Nanobody design against a Streptomyces DUF4873 protein

The target is a DUF4873 domain-containing protein from Streptomyces, and the sequence used here may be just one domain of it. The binding site spans several strands and the loops next to them.

Target sequence: MAKDYESEAHVVIDGEEFPVYARFTIYLGDGIKEWHGTLAADEPGLGFRLVSADHAQLRMPDGKEGAVLATRADSGGLISFTGTGPAPV

Starting nanobody (VHH): EVQLQESGGGLVQAGGSLRLSCAASGRTGLIFASGWFRQAPGKEREFVAEIKWLSRITYYADSVKGRFTISRDNAKNTVYLQMNSLKPEDTAVYYCAAILFGSTSFDYWGQGTQVTVSS

Computed backbone of the complex, before any changes:
Amino acid sequence: MAKDYESEAHVVIDGEEFPVYARFTIYLGDGIKEWHGTLAADEPGLGFRLVSADHAQLRMPDGKEGAVLATRADSGGLISFTGTGPAPV
Amino acid sequence: EVQLQESGGGLVQAGGSLRLSCAASGRTGLIFASGWFRQAPGKEREFVAEIKWLSRITYYADSVKGRFTISRDNAKNTVYLQMNSLKPEDTAVYYCAAILFGSTSFDYWGQGTQVTVSS
Repeated sequence: MAKDYESEAHVVIDGEEFPVYARFTIYLGDGIKEWHGTLAADEPGLGFRLVSADHAQLRMPDGKEGAVLATRADSGGLISFTGTGPAPV
Repeated sequence: EVQLQESGGGLVQAGGSLRLSCAASGRTGLIFASGWFRQAPGKEREFVAEIKWLSRITYYADSVKGRFTISRDNAKNTVYLQMNSLKPEDTAVYYCAAILFGSTSFDYWGQGTQVTVSS
């Protein structure tokens, strides 16, 4: 089972917030929840900051946060990530 | 696909002001940046201003800094160019353009709107 989410959001790194547009999917299988997706971001250098960061959170408009690990950033402002804890829904 | 439509051009006296609008439709949640370019008769098209969609960081050509302001509406997929202290040298066709996320170039263009500044 998979459920898709799409929202304006923020990424939080070391207490700093950056606007992003998040698209992610939550997978439910055998009692284990996994989530991953992409962030669209236009802040200069944010993609490389996220790939290099030890700690990053995705903050949804309702204030819920989920820990993320960025695995890839491209030159077009798209950042691939995987969730490293509970999804922020 | 993203479709762009400019409006707000016209004839204005030197020293006057004009506000251009660029309405975006289609896949509007995917815009990385919007910009304005202009082309005067016999000249190459030149960059005027750019705004990043999410962060709203702006960039301006030196020739318009302090006189022109690019902005976007929070609730609408519309970008504006406020042009103050207009000069005859600003006379041109003004084009709205956009970069979509996943691209690094302005791939989408409007048809243009004429701005004429008389002395």

Residues are numbered sequentially along each chain, not by an antibody scheme. The binder's second binding loop, CDR2, gathers around target Asp42 and reaches Pro19, Val20 and Pro44. Its CDR3 lies against target Ala40 to Asp42 and Ser75 to Leu78, while CDR1 contacts Asp42 and lies near Tyr21 and Arg23.

All structures and binding changes here are computed predictions, not laboratory measurements. Each candidate is built from, and compared with, the best design so far, called the reference.

The first candidate swaps binder Phe101 to Tyr in CDR3. The original ring rests against target Ala40, Ala41, Asp42, Gly77 and Leu78. The modelled interaction gets much weaker, and the binder is no longer placed reliably. Tyrosine adds only a hydroxyl, so a likely explanation is that this largely nonpolar patch has no room or hydrogen-bond partner for it.

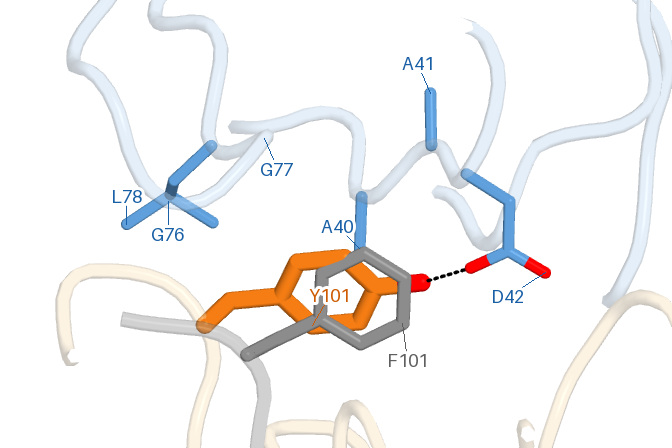
Binder Phe101 to Tyr, with the old side chain in gray, the new one in orange, and target Ala40 to Asp42 and Gly76 to Leu78 in blue. In every panel, a dashed line is a polar contact in that particular model; the text counts only contacts that most of the models share.

Next come two binder swaps, Leu30 to Phe in CDR1 and Gly102 to Arg in CDR3. Leu30 only grazes target Arg23, while Gly102 shares a backbone-to-backbone hydrogen bond with target Gly76. The pair scores far below the reference and yields no dependable structure. A side chain at 102 may keep the two backbones apart, though the larger residue at 30 could also contribute.

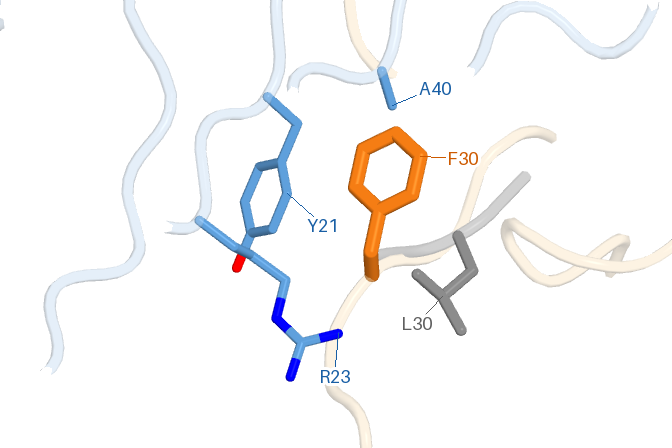
Binder Leu30 to Phe beside target Tyr21, Arg23 and Ala40.

In CDR2, the swap of binder Ile57 to Asp replaces a side chain that leans on target Pro44. The predicted interaction weakens sharply, leaving the new contacts uncertain. Aspartate probably gives up nonpolar contact with the proline ring while bringing a negative charge toward the acidic target residues Asp42 and Glu43.

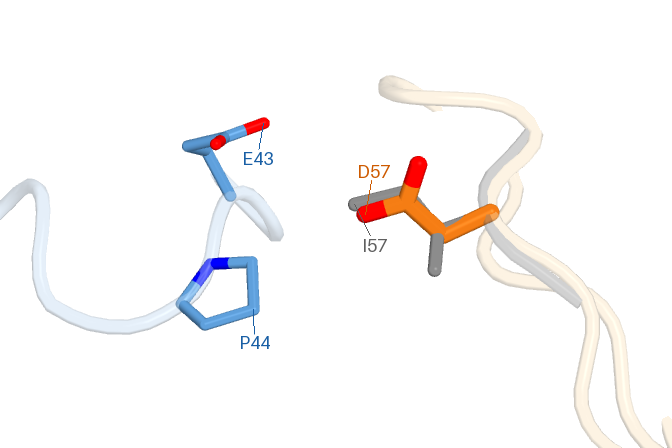
Binder Ile57 to Asp near target Glu43 and Pro44, with the variant laid onto the earlier design's pose.

Another candidate combines binder Phe32 to Arg in CDR1 with Lys52 to Tyr in CDR2. Both original residues sit against target Asp42. It scores above the reference, and both swaps are carried forward. Arg32 hydrogen-bonds to the backbone of target Ser75 and touches Gly76, while Tyr52 keeps the contact with Asp42. The gain could come from the new link to the Ser75 loop, from a ring fitting against Asp42 better than a flexible lysine, or from both.

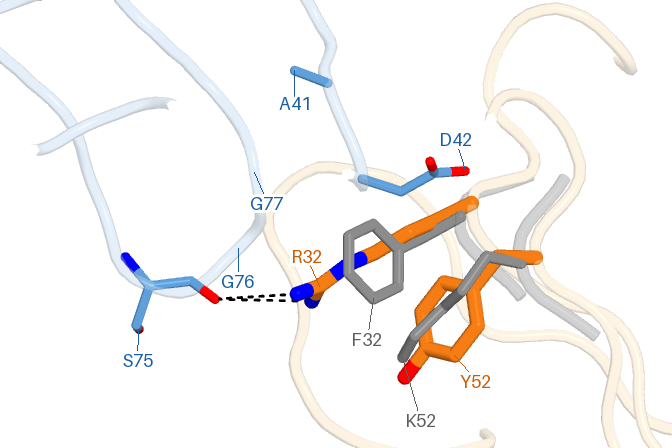
Binder Phe32 to Arg and Lys52 to Tyr with target Ala41, Asp42 and Ser75 to Gly77.

Binder Tyr52 to Arg is then paired with Ile57 to Leu, changing the residues that meet target Asp42 and Pro44, respectively. The modelled interaction gets weaker. Leu57 still touches Pro44, and Arg52 both contacts Asp42 and hydrogen-bonds to its backbone, so the contacts do not explain the loss. Although arginine and aspartate carry opposite charges, no salt bridge appears between them.

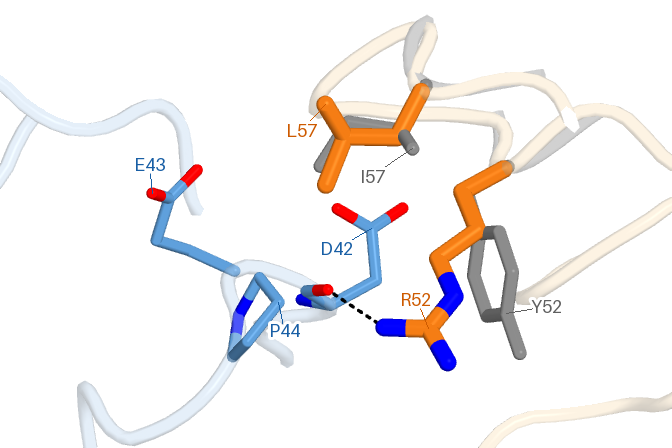
Binder Tyr52 to Arg and Ile57 to Leu alongside target Asp42, Glu43 and Pro44.

A single swap, binder Tyr52 to Trp, enlarges the ring lying against target Asp42. This candidate scores below the reference, and its placement is uncertain. An aromatic ring alone appears insufficient here: tryptophan may be too bulky, or the tyrosine hydroxyl may matter.

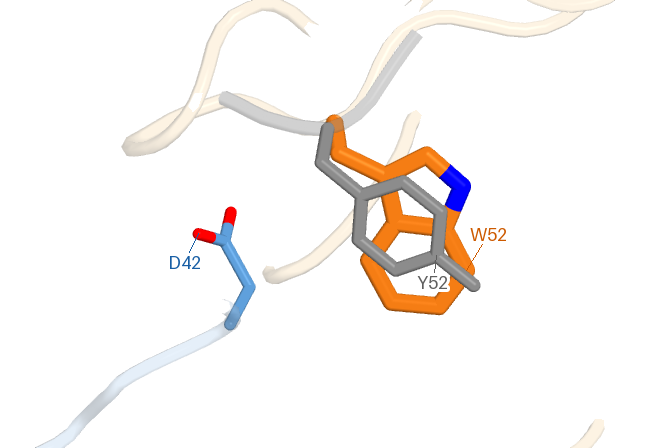
Binder Tyr52 to Trp next to target Asp42.

The next candidate takes binder Tyr52 to Asn and Ser55 to Arg. Tyr52 rests on target Asp42, and Ser55 hydrogen-bonds to that residue through both backbone and side chain. The result falls far below the reference, with no trustworthy arrangement of the two proteins. Losing the ring and replacing a small hydroxyl side chain with a long one could each disturb the fit around Asp42.

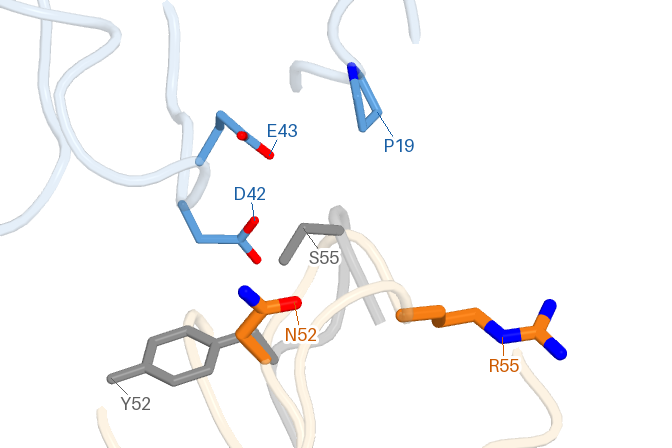
Binder Ser55 to Arg and Tyr52 to Asn near target Pro19, Asp42 and Glu43, with the variant laid onto the earlier design's pose.

In CDR3, binder Gly102 to Ser comes with Ser103 to Trp. Gly102 makes the backbone hydrogen bond to target Gly76, which Ser103 only brushes. Predicted binding is much weaker, and the new contacts cannot be read reliably. The loop may need glycine's small size or backbone freedom, although the bulky tryptophan could equally be responsible.

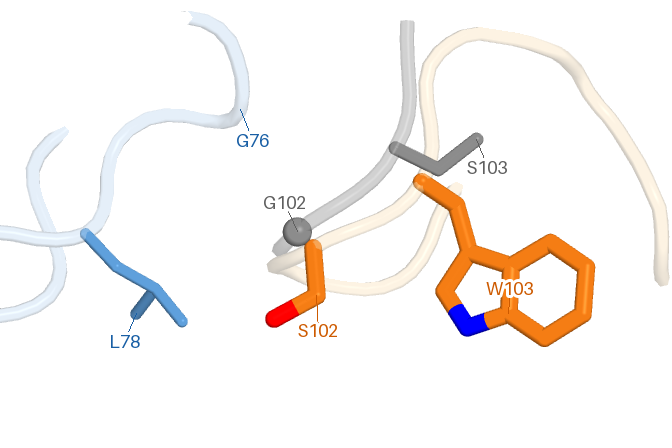
Binder Gly102 to Ser and Ser103 to Trp by target Gly76 and Leu78.

Binder Arg32 to Gln and Leu54 to Tyr are tried together. Arg32 engages target Ser75 and Gly76, while Leu54 in CDR2 nestles against Pro19, Val20 and Asp42 and hydrogen-bonds to Asp42 through its backbone. The modelled interaction weakens, and no clear binding geometry emerges. Glutamine may fall short of the Ser75 loop, or tyrosine may fit poorly where the branched leucine sits.

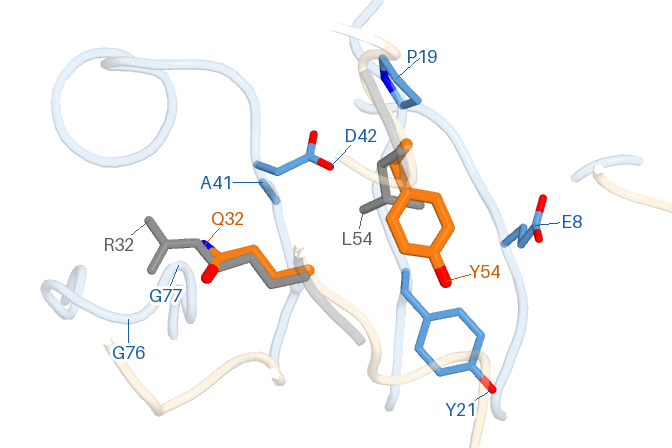
Binder Leu54 to Tyr and Arg32 to Gln among target residues including Pro19, Tyr21, Asp42 and Gly76.

A further pair is binder Leu54 to Phe and Phe101 to His. Leu54 covers target Pro19 and Val20, Phe101 covers the patch around Ala40 and Leu78, and both touch Asp42. The candidate scores far below the reference and is not docked with confidence. Histidine, like tyrosine, makes position 101 more polar, which fits a need for a nonpolar ring there, but crowding at 54 may share the blame.

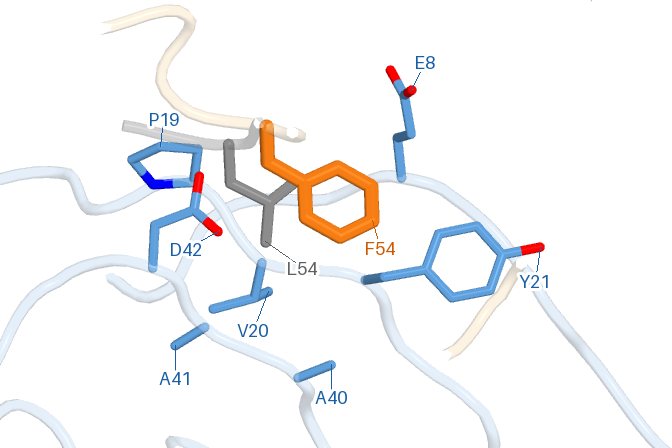
Binder Leu54 to Phe with target Glu8, Pro19 to Tyr21 and Ala40 to Asp42.

Two CDR2 neighbours change next, binder Tyr52 to Lys and Trp53 to Tyr. Tyr52 lies against target Asp42, and the backbone of Trp53 hydrogen-bonds to it. The computed interaction becomes much weaker, with no settled pose. Restoring the starting lysine may undo a benefit of Tyr52, but the swap at 53 prevents a clean comparison.

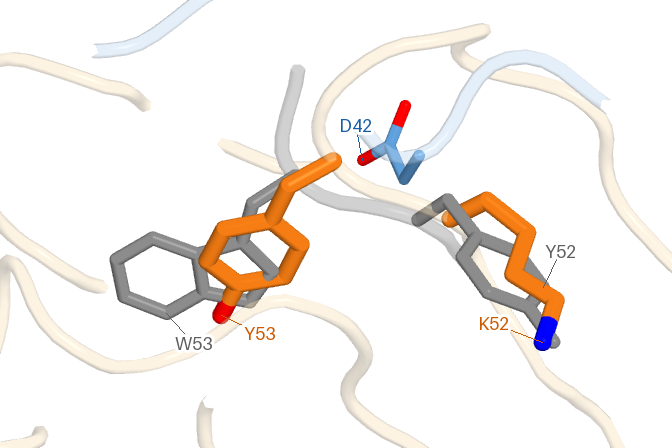
Binder Tyr52 to Lys and Trp53 to Tyr at target Asp42, with the variant laid onto the earlier design's pose.

Binder Ser55 to Asn, made alone, changes the residue whose backbone and hydroxyl both bond to target Asp42. It scores far below the reference, and the complex is too uncertain to interpret. Asparagine can also donate hydrogen bonds, so the position seems to depend on serine's short reach and geometry more than on polarity in general.

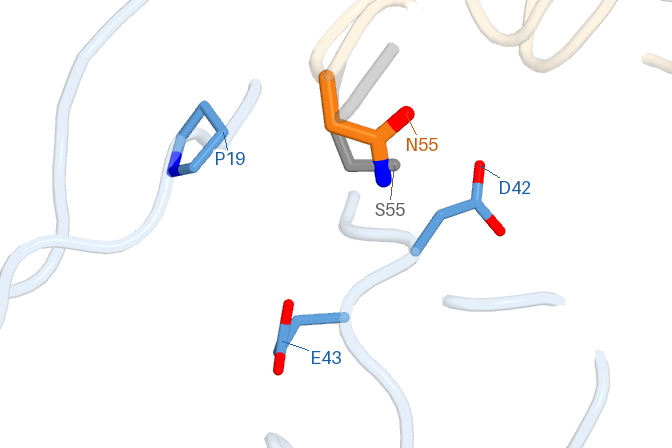
Binder Ser55 to Asn beside target Pro19, Asp42 and Glu43.

In CDR1, binder Gly29 to Pro replaces a residue in only faint contact with target Tyr21. The modelled interaction gets stronger, and Pro29 joins Arg32 and Tyr52 in the reference. The proline makes no consistent target contact itself, but binder Leu30 now settles against Tyr21, and binder Arg27 no longer sits close to the similarly charged target Arg23. Proline restricts the backbone, so it plausibly helps by shaping the loop.

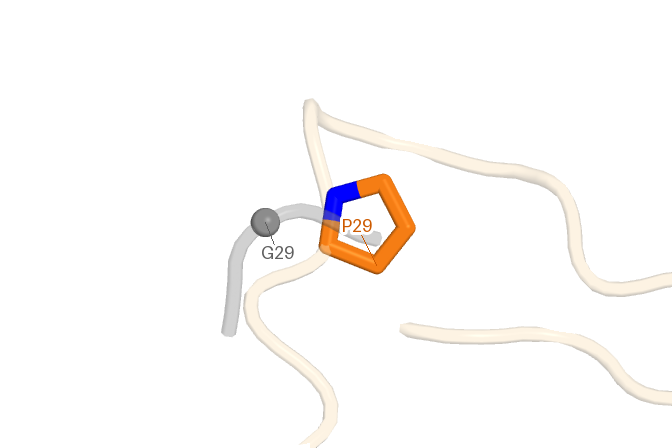
Binder Gly29 to Pro, with the old binder laid onto the new pose and no target residue close enough to be drawn.

Binder Ser55 to Val puts a branched, nonpolar side chain in place of the one that hydrogen-bonds to target Asp42. Predicted binding drops steeply, and the binder's position becomes unreliable. Valine cannot make the side-chain bond and may crowd the backbone one. Together with the asparagine result, this suggests that both small size and a hydroxyl matter.

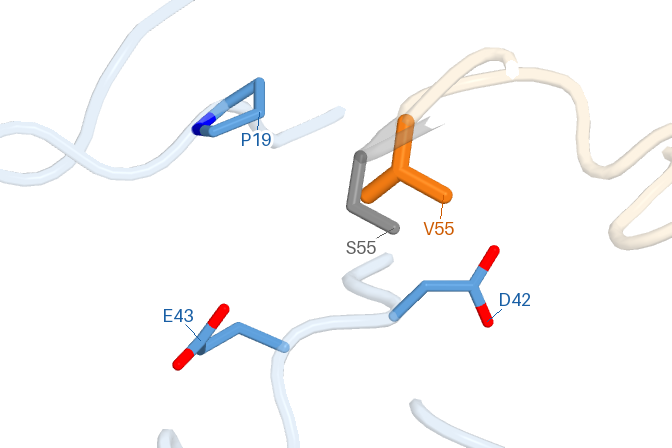
Binder Ser55 to Val near target Pro19, Asp42 and Glu43.

Another candidate joins binder Leu30 to Ile with Gly102 to His. In the reference, Leu30 contacts target Tyr21 and Gly102 bonds to the backbone of Gly76. The pair scores far lower and gives no credible pose. Arginine, serine and histidine at 102 have now all accompanied large losses, which points to a need for glycine, although each came with a second swap.

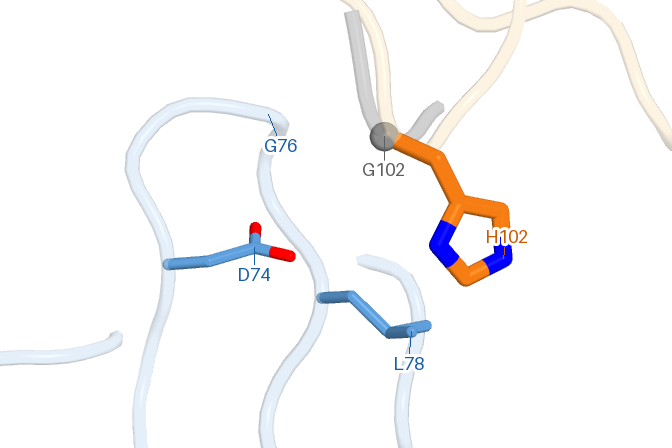
Binder Gly102 to His with target Asp74, Gly76 and Leu78.

Binder Ala33 to Thr in CDR1 is combined with Trp53 to Arg in CDR2. Ala33 has no lasting contact with the target, and Trp53 bonds to target Asp42 through its backbone. The modelled interaction strengthens, and both swaps are kept. Arg53 preserves the backbone bond and adds a salt bridge to target Glu8, a plausible source of the gain, though an indirect effect of Thr33 cannot be excluded.

The binder's CDR1 contacts also shift. Pro29 takes over from Leu30 against target Tyr21, Arg32 loses its contacts with target Ser75 and Gly76, and Arg27 is again close to target Arg23. The CDR1 arrangements seen with the earlier gains therefore seem not to be essential.

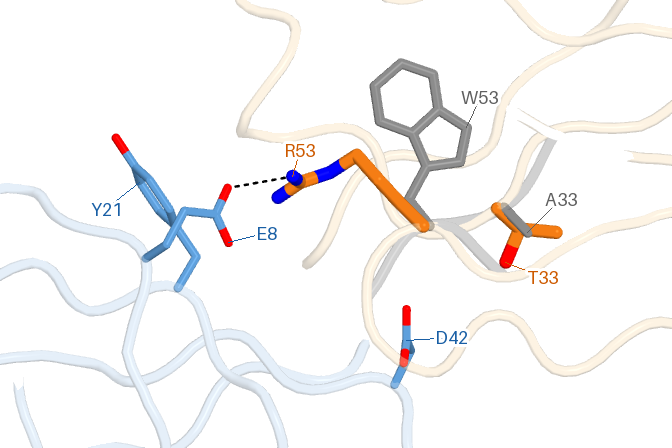
Binder Trp53 to Arg and Ala33 to Thr with target Glu8, Tyr21 and Asp42.

This design is the best overall, carrying Gly29 to Pro, Phe32 to Arg, Ala33 to Thr, Lys52 to Tyr and Trp53 to Arg. It scores far above the starting nanobody, and its interface is predicted with confidence.

Final sequence: EVQLQESGGGLVQAGGSLRLSCAASGRTPLIRTSGWFRQAPGKEREFVAEIYRLSRITYYADSVKGRFTISRDNAKNTVYLQMNSLKPEDTAVYYCAAILFGSTSFDYWGQGTQVTVSS

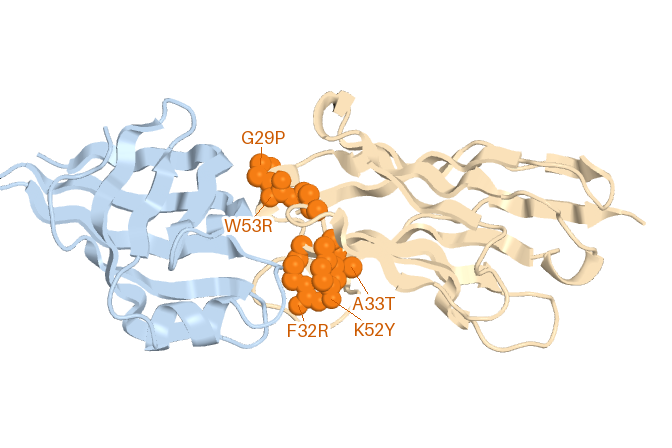
The whole final complex, with the target in pale blue, the binder in pale orange and the side chains that differ from the start as orange spheres.

The predictions favor a binder that wraps CDR2 around target Asp42, holding it with the backbone of positions 53 to 55 and the hydroxyl of Ser55. Around that core, they favor binder Tyr52 against Asp42, a leucine at 54 against Pro19 and Val20, and a nonpolar residue such as isoleucine at 57 against Pro44. In CDR3, they favor Phe101 on the patch between target Ala40 and Leu78, and probably glycine at 102 for the backbone bond to Gly76. Binder Thr104 touches target Ser75 but was never varied.

Beyond this core, the best model has a proline at binder position 29 beside target Tyr21, and salt bridges from binder Arg53 to target Glu8 and from binder Arg27 to target Glu6, neither tested in isolation. The clearest things to avoid, judging by single swaps, are an added hydroxyl at 101, an acidic side chain at 57, tryptophan at 52, and a larger or nonpolar replacement for Ser55. Paired swaps also argue, less directly, against aromatic rings at 54 and side chains at 102.